Mutating a minibinder against an SCP domain-containing protein

The target is an SCP domain-containing protein from Glomerellales.

Target sequence: MQSAALEAHNIHRLNNSAPALEWGSDYAGYALQTAQTCVFEHDLTPGGGGYGQNLAMWGATDGDSLGAAKAVSQATTNMWYNGELNLYSPNFYGGEPDMSNFMQWGHYTQVVWVDTTTLGCAVHFCEKGTMDPNMGVWYTVCNYFPAGNMQGAFAKNVLPPGNAPTVTA

Starting minibinder: MRREEIIAFRRLRDADGRPRWASLTLIEDFDDRGRLYRAARRLVLYRKDADGRLVPIAIEMVA

In silico complex, binder last:
């Protein structure tokens, strides 16, 4: 799971001219505490907070064999990066974005946030009947330090994507 | 207090050409003072059963 999380983030960070992330085992341990709750809510209480957090869940009626490595790759690439990069308006680069739609693109900006150095993720499989009544769910939590999405810092931390081919996980 | 609103509902086809339906829901949580403190997006994929009822087959959510 760790290498899949780093590889997925660092491919996108390279495309957006951001330095590669390094693994933080403390932040991964905090992410595991959050993921094991099977409650889809931001939770910065592990470790006393002060880090950024992205959440994703994915499930399908035939998806229980997906695995943790694939789950974190799908969350990072398909949902946070591919699903949101075109929602960050091209005229936001080089300045401060209009924050009214932050929830549509805030996972993308955290993934590529230049000043973030440290990544810690966890994936937990939440059984059918816990997070969803109809299917089991792969719950992905990623913690980021220093936290991204700081007002006043978007221009220097969210650089435009380059011409790398779209990847799919 | 939580508010949920379906903001899109679409018919589409899967890779095999089978009909599918998808709903996109905005989920907002408000504190006791009525301030928005959390939002999430939920996408649900459906098929129809023999009776024409929508049956969830996949879910995605981010926050």
């Amino acid at each position: 799971m760790q290498s899949a999380a780093l590889e997925a983030h660092n491919i996108h960070r390279l495309n957006n001219s951001a330095p590669a992330l390094e693994w933080g085992s403390d932040y991964a341990g905090y992410a595991l505490q959050t993921a094991q709750t099977c409650v889809f809510e931001h939770d910065l209480t592990p470790g006393g907070g002060g880090y950024g957090q992205n959440l994703a869940m994915w499930g399908a009626t035939d998806g229980d064999s997906l695995g943790a490595a694939k789950a974190v790759s799908q969350a990072t690439t398909n949902m946070w990066y591919n699903g949101e990069l075109n929602l960050y308006s091209p005229n936001f680069y080089g300045g401060e974005p209009d924050m009214s739609n932050f929830m549509q693109w805030g996972h993308y900006t955290q993934v590529v946030w230049v000043d973030t150095t440290t990544l810690g993720c966890a994936v937990h499989f939440c059984e059918k009947g816990t997070m969803d009544p109809n299917m089991g769910v792969w719950y992905t939590v990623c913690n980021y330090f220093p936290a991204g999405n700081m007002q006043g810092a978007f221009a220097k931390n969210v650089l435009p994507p380059g011409n790398a081919p779209t990847v799919t996980a | 207090m939580r508010r949920e609103e379906i903001i899109a509902f679409r018919r589409l086809r899967d890779a095999d050409g089978r009909p599918r339906w998808a709903s996109l829901t905005l989920i907002e949580d408000f504190d006791d003072r009525g301030r928005l403190y959390r939002a999430a997006r939920r996408l649900v994929l459906y098929r129809k059963d023999a009776d024409g009822r929508l049956v969830p087959i996949a879910i995605e959510m981010v926050a």

Every structure and binding effect described here is a computer prediction, not a measurement.

Applied to the starting binder, R41Y+V62G is predicted to be highly detrimental to binding. The binder's V62 nestles against target M79, W80 and H107, while its R41 forms a salt bridge with target E84 and a hydrogen bond to the backbone of M103. Glycine has no side chain to fill the valine's place, and tyrosine lacks arginine's charge. Either loss could explain why the variant finds no reliable position on the target. The starting design remains the baseline, the best so far.

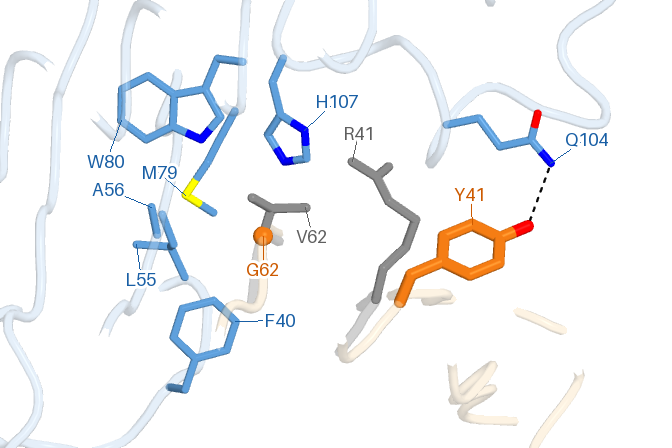
V62G and R41Y, with old side chains in gray, new ones in orange and target residues, including M79, W80, Q104 and H107, in blue. In every panel, a dashed line is a polar contact in that particular model; some don't hold up in repeat predictions, and the text doesn't count them.

Should R38E+I59E be adopted, the target is expected to be held far more weakly. R38E turns a salt bridge with target E41 into a potential repulsion. I59E puts a charge where the binder's isoleucine lay against target M57, G59 and M135, a nonpolar patch with little to offer a carboxylate. Again, no convincing bound structure emerges.

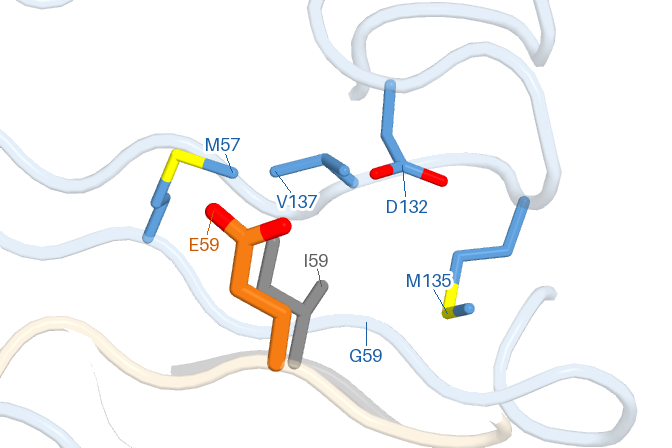
I59E laid onto the earlier design's pose, near target M57, G59, D132 and M135.

V62T+A63D is flagged in the prediction as probably much looser than the baseline. The binder's T62 keeps target M79 and W80 but loses H107, while its D63 adds contact with target H42, and the binder shifts in its site. Threonine is about valine's size, so the likely trouble is added polarity, either there or where the aspartate meets target F40 and L55.

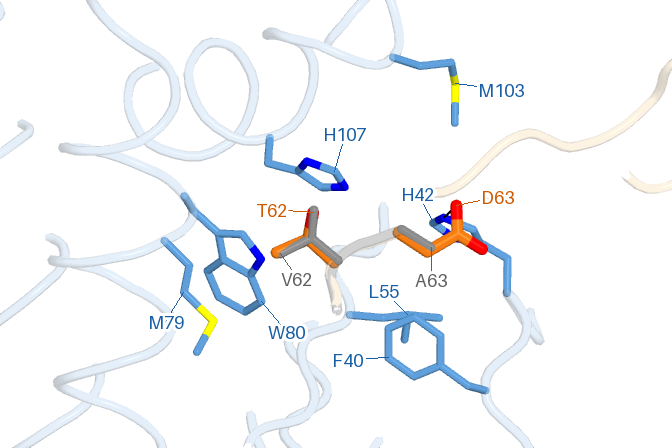
A63D and V62T among target F40, H42, L55, M79, W80 and H107.

Following I57R+A63L, the modelled complex is less stable. Binder position 57 keeps its backbone hydrogen bond to target T61, and the larger L63 reaches target E41 and H42 as well as F40 and L55. Elsewhere, though, the salt bridges from binder R38 and R41 disappear, and binder E60 leaves target W58. Those losses may outweigh the leucine's extra reach.

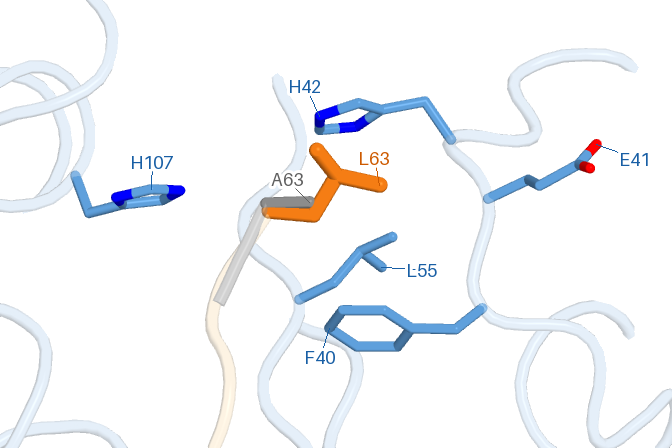
A63L beside target F40, E41, H42, L55 and H107.

Under A58E+A63L, predicted binding is better. The binder's A58 touched only target A60, whereas glutamate also lies against target W58 and hydrogen-bonds to it. Binder L63 again spreads across target F40, E41, H42 and L55, now adding a backbone hydrogen bond to H42, and binder R41 picks up target Q104. The same leucine fared differently alongside I57R, so its partner matters, though neither mutation is tested alone. Both carry forward into the new baseline.

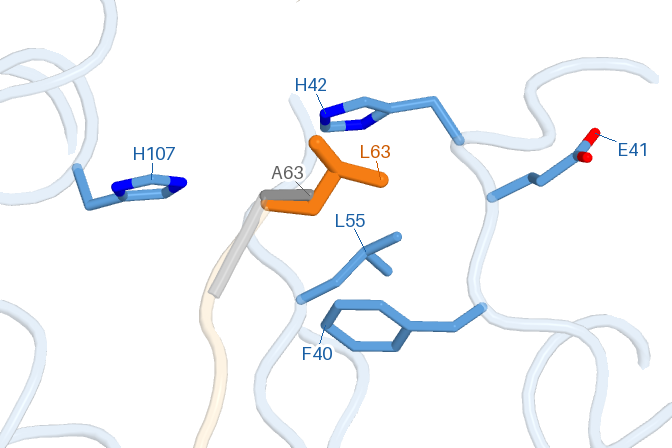
A63L in the A58E+A63L variant, with target F40, E41, H42, L55 and H107.

Computed affinity following R38V+L63Y decreases relative to this baseline. The binder's R38 only grazes the target by now, and valine settles against target M103. The tyrosine keeps the leucine's contacts and also reaches M103, while binder R41 trades target Q104 for E84. The ring may be too bulky, or the arginine's charge may be missed near target E41. Touching more residues does not guarantee a better design.

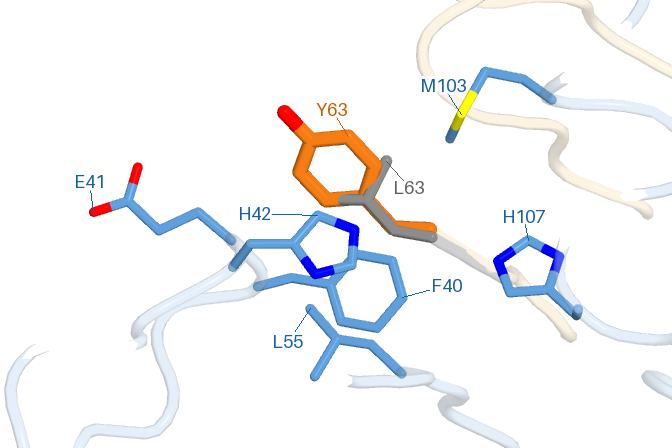
L63Y with target F40, E41, H42, L55, M103 and H107.

Applied to the baseline, E58Q+I59E is predicted to harm binding. The binder's Q58 still rests on target W58 and A60, but the hydrogen bond to W58 is gone. Its E59 keeps the backbone pairing with target G59, yet loses M135 and sits close to the negatively charged D132. Both mutations have a plausible cost.

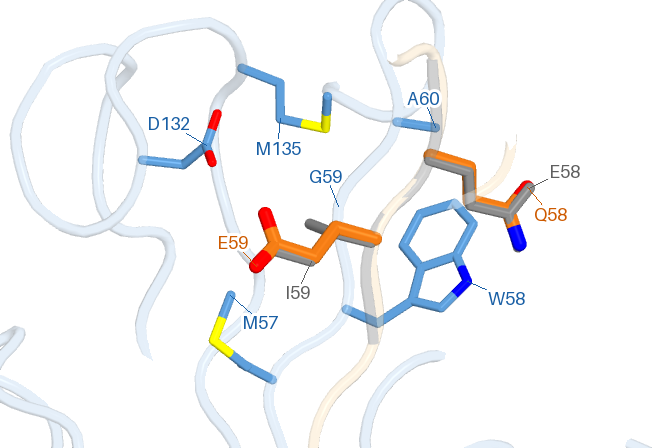
I59E and E58Q near target M57, W58, A60, D132 and M135.

With E58G+L63F, the binder is expected to hold the target more weakly. Glycine gives up both the packing and the hydrogen bond with target W58, and its flexibility generally suits a strand poorly. Phenylalanine meets the same target residues as leucine did, so the visible loss is at binder position 58, although the ring could also contribute.

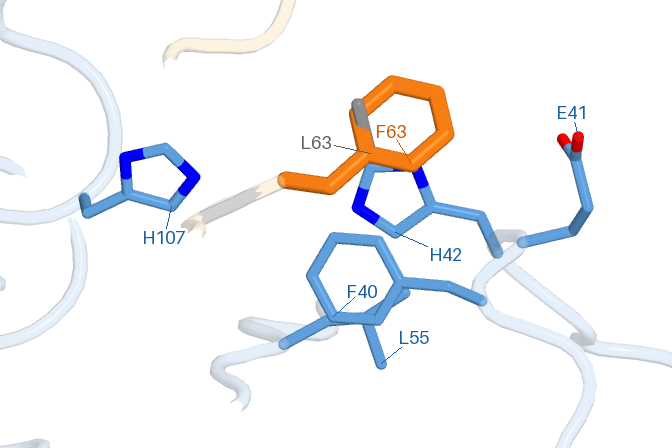
L63F against target F40, E41, H42, L55 and H107.

E60R+L63I is predicted to be about indistinguishable from the baseline. Arginine at binder position 60 keeps target M79 and adds W58. Isoleucine covers the same surface as leucine, but the backbone hydrogen bond to target H42 goes, as does binder R41's contact with target Q104. Both mutations may be tolerated, even the charge reversal, or their effects may cancel. Neither is kept.

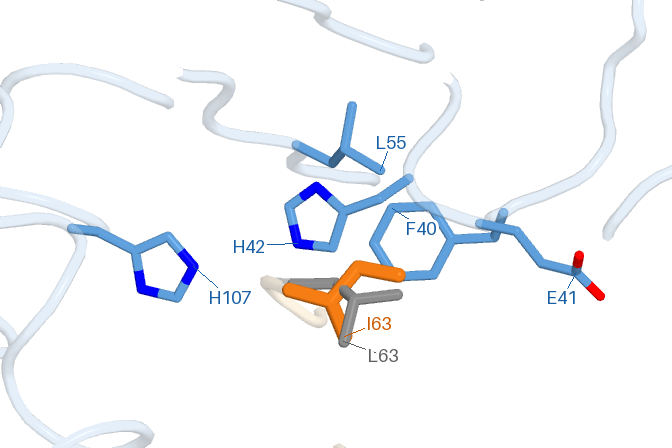
L63I next to target F40, E41, H42, L55 and H107.

Following E58Q+L63F, the complex is computed to be less stable. Once more, glutamine preserves the packing on target W58 and A60 without the hydrogen bond, and phenylalanine reaches nothing that leucine did not. This fits the idea that the binder's carboxylate is a better partner for the tryptophan's ring NH, but a cost from L63F cannot be excluded.

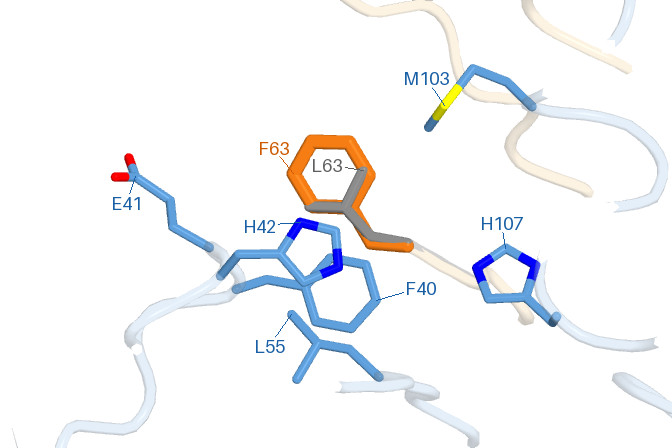
L63F with target F40, H42, L55, M103 and H107.

Under P56E+E58S, modelled binding is much worse. The binder's P56 rested on target N134, and its replacement instead brings a negative charge near target D132. Serine at binder position 58 touches only target A60, apparently too short to engage W58. A new hydrogen bond from binder R38 to the backbone of target F40 does not seem to compensate.

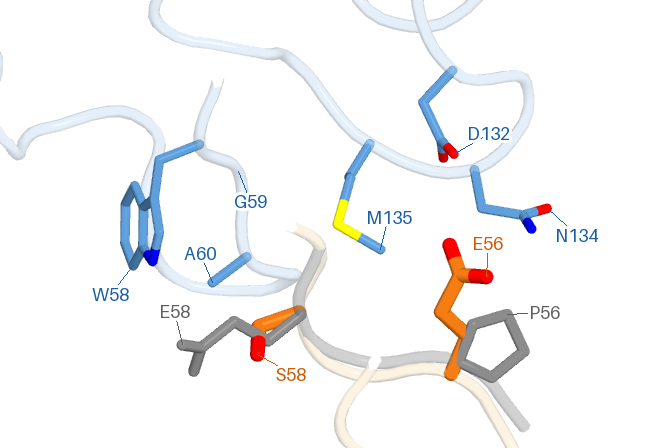
E58S and P56E near target W58, A60, D132 and N134.

Predicted affinity following I59S+V62E falls sharply from the baseline, and the binder can no longer be placed with confidence. Serine removes most of the side chain that covered target M57 and M135. Glutamate introduces a charge where valine sat among target A56, M79, W80 and H107. The variant probably disables two hydrophobic anchors at once.

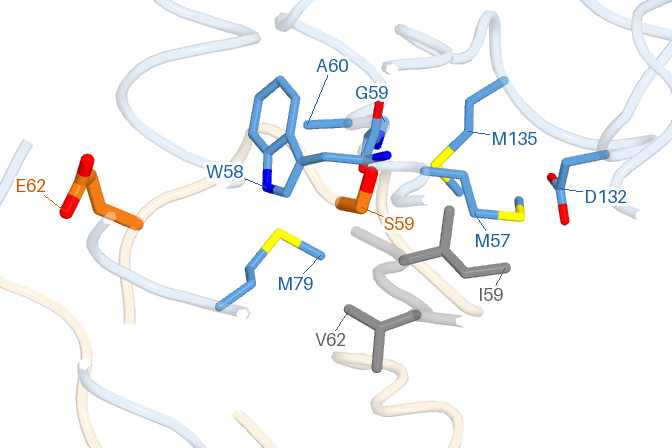
V62E and I59S laid onto the earlier design's pose, with target M57, W58, M79 and M135.

Applied to the baseline, V62I+L63M is predicted to be detrimental to binding. Both new side chains are hydrophobic and keep the same target neighbours, and only the backbone hydrogen bond from binder position 63 to target H42 is lost. That bond also vanished in E60R+L63I with no net penalty, so the contacts do not explain the result well. Isoleucine may crowd the valine's niche, or flexible methionine may fit less snugly.

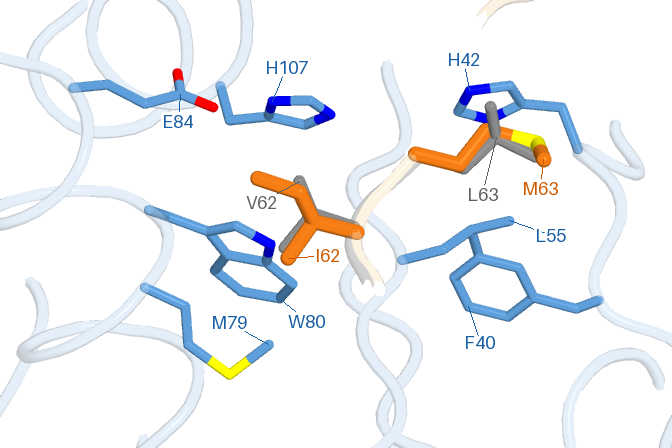
L63M and V62I among target F40, H42, L55, M79, W80 and H107.

Should I57W+E58L be adopted, a far weaker hold on the target is expected. The binder's W57 makes only the backbone hydrogen bond to target T61 that isoleucine made, so its large ring gains no contact. Its L58 lies against target W58 and A60 but has no side-chain group for hydrogen bonding. Packing alone may be insufficient there, though the contacts leave the size of the drop unexplained.

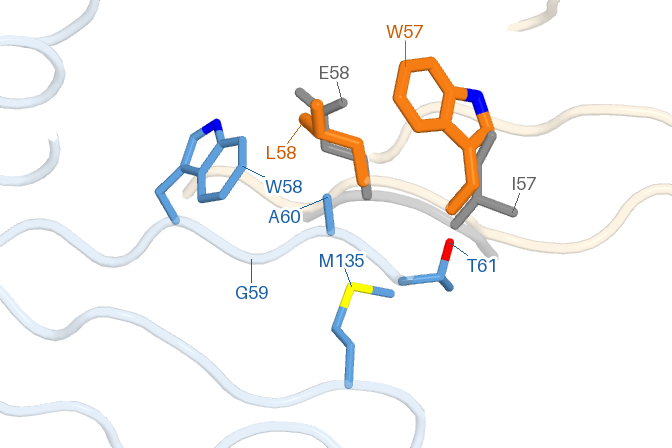
E58L and I57W beside target W58, G59, A60 and T61.

A39W+I59L comes out of the prediction as probably far looser than the baseline. The binder's small A39 sat against target M103, and its I59 against target M57, G59 and M135. Now the binder moves, neither new residue keeps a stable contact, and its L63 loses target E41. Tryptophan may push the surfaces apart, though leucine's different branching could matter too.

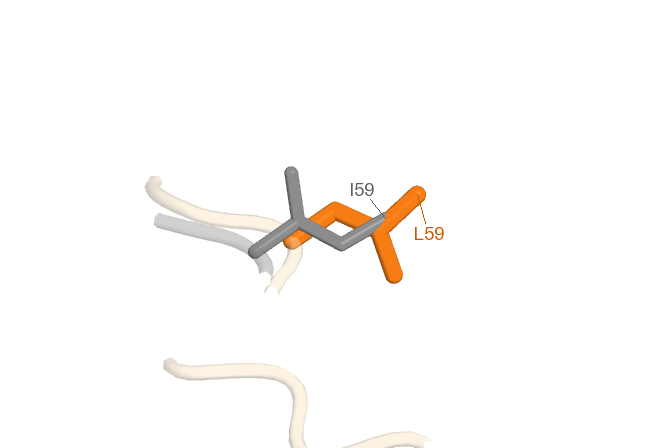
I59L, with the old binder laid onto the new pose.

Following L45I+E60Q, the modelled complex is more stable. The binder's E60 touched only target M79, while glutamine also lies against W58. Arginine reached W58 too without a net gain, so that contact is unlikely to be the whole story. Binder position 45 has no lasting contact with the target before or after, but isoleucine favors strands and may steady the fold. The credit cannot be divided, and both mutations join the baseline.

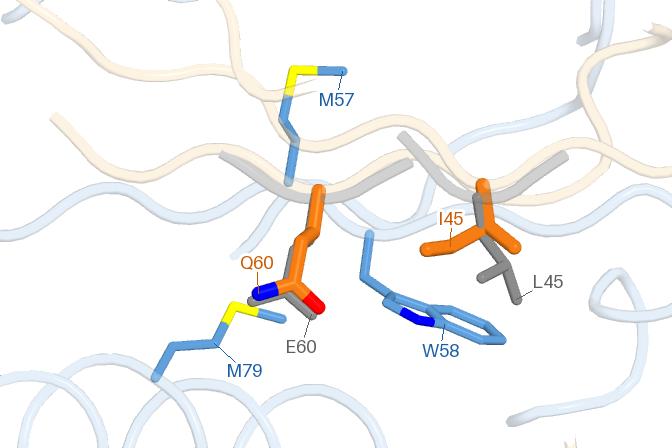
E60Q and L45I with target M57, W58 and M79.

Under P19E+E28L, computed binding is worse. Both positions lie in the binder's second strand and make no regular contact with the target, yet the interface changes. Binder R41 regains its salt bridge with target E84 and swaps packing on Q104 for a hydrogen bond to its backbone. Meanwhile, binder P56 loses target N134 and binder V62 loses target A56. An indirect effect through the fold is plausible, and the variant is not kept.

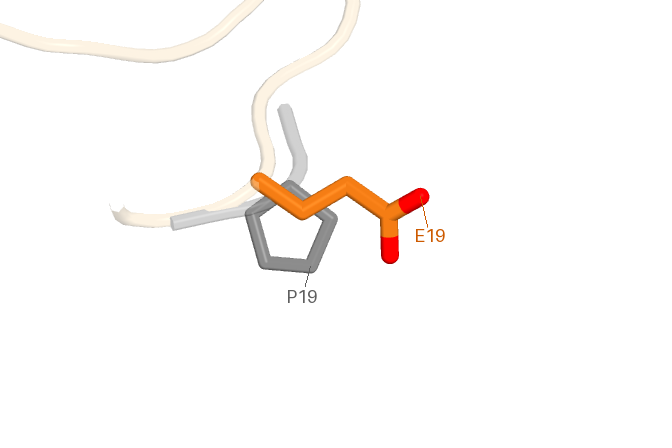
P19E, with no target residue close enough to be drawn.

The best design overall carries L45I+A58E+E60Q+A63L. It is predicted to bind far better than the starting design, with a confidently modelled interface.

Final sequence: MRREEIIAFRRLRDADGRPRWASLTLIEDFDDRGRLYRAARRLVIYRKDADGRLVPIEIQMVL

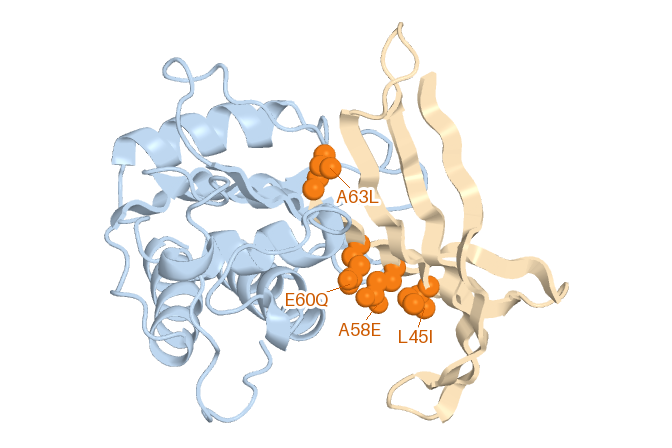
The whole final complex, with the target in pale blue, the binder in pale orange and the side chains of L45I, A58E, E60Q and A63L as orange spheres.

The predictions favor a binder that pairs a strand with the target's own. Binder positions 57, 59, 61 and 63 make backbone hydrogen bonds to target T61, G59, M57 and L55, respectively. Along that strand, they favor medium-sized hydrophobic side chains: isoleucine at 59 against target M57 and M135, valine at 62 against target M79, W80 and H107, and leucine, or perhaps isoleucine, at 63 against target F40 and L55. The binder's M61, never mutated, covers target F40 and M57.

Two polar binder residues engage target W58: glutamate is favored at 58, where it accepts a hydrogen bond, and glutamine at the seemingly more tolerant position 60. From the binder's third strand, R38 pairs with target E41, the small A39 fits against target M103, and R41 rests on target Q104.

Because mutations come in pairs, what to avoid at any one position is an inference. The predictions disfavor polar or charged replacements at binder positions 59 and 62, acidic side chains near target D132, aromatic rings at binder positions 39, 57 and 63, and giving up the binder's E58 and its hydrogen bond to target W58.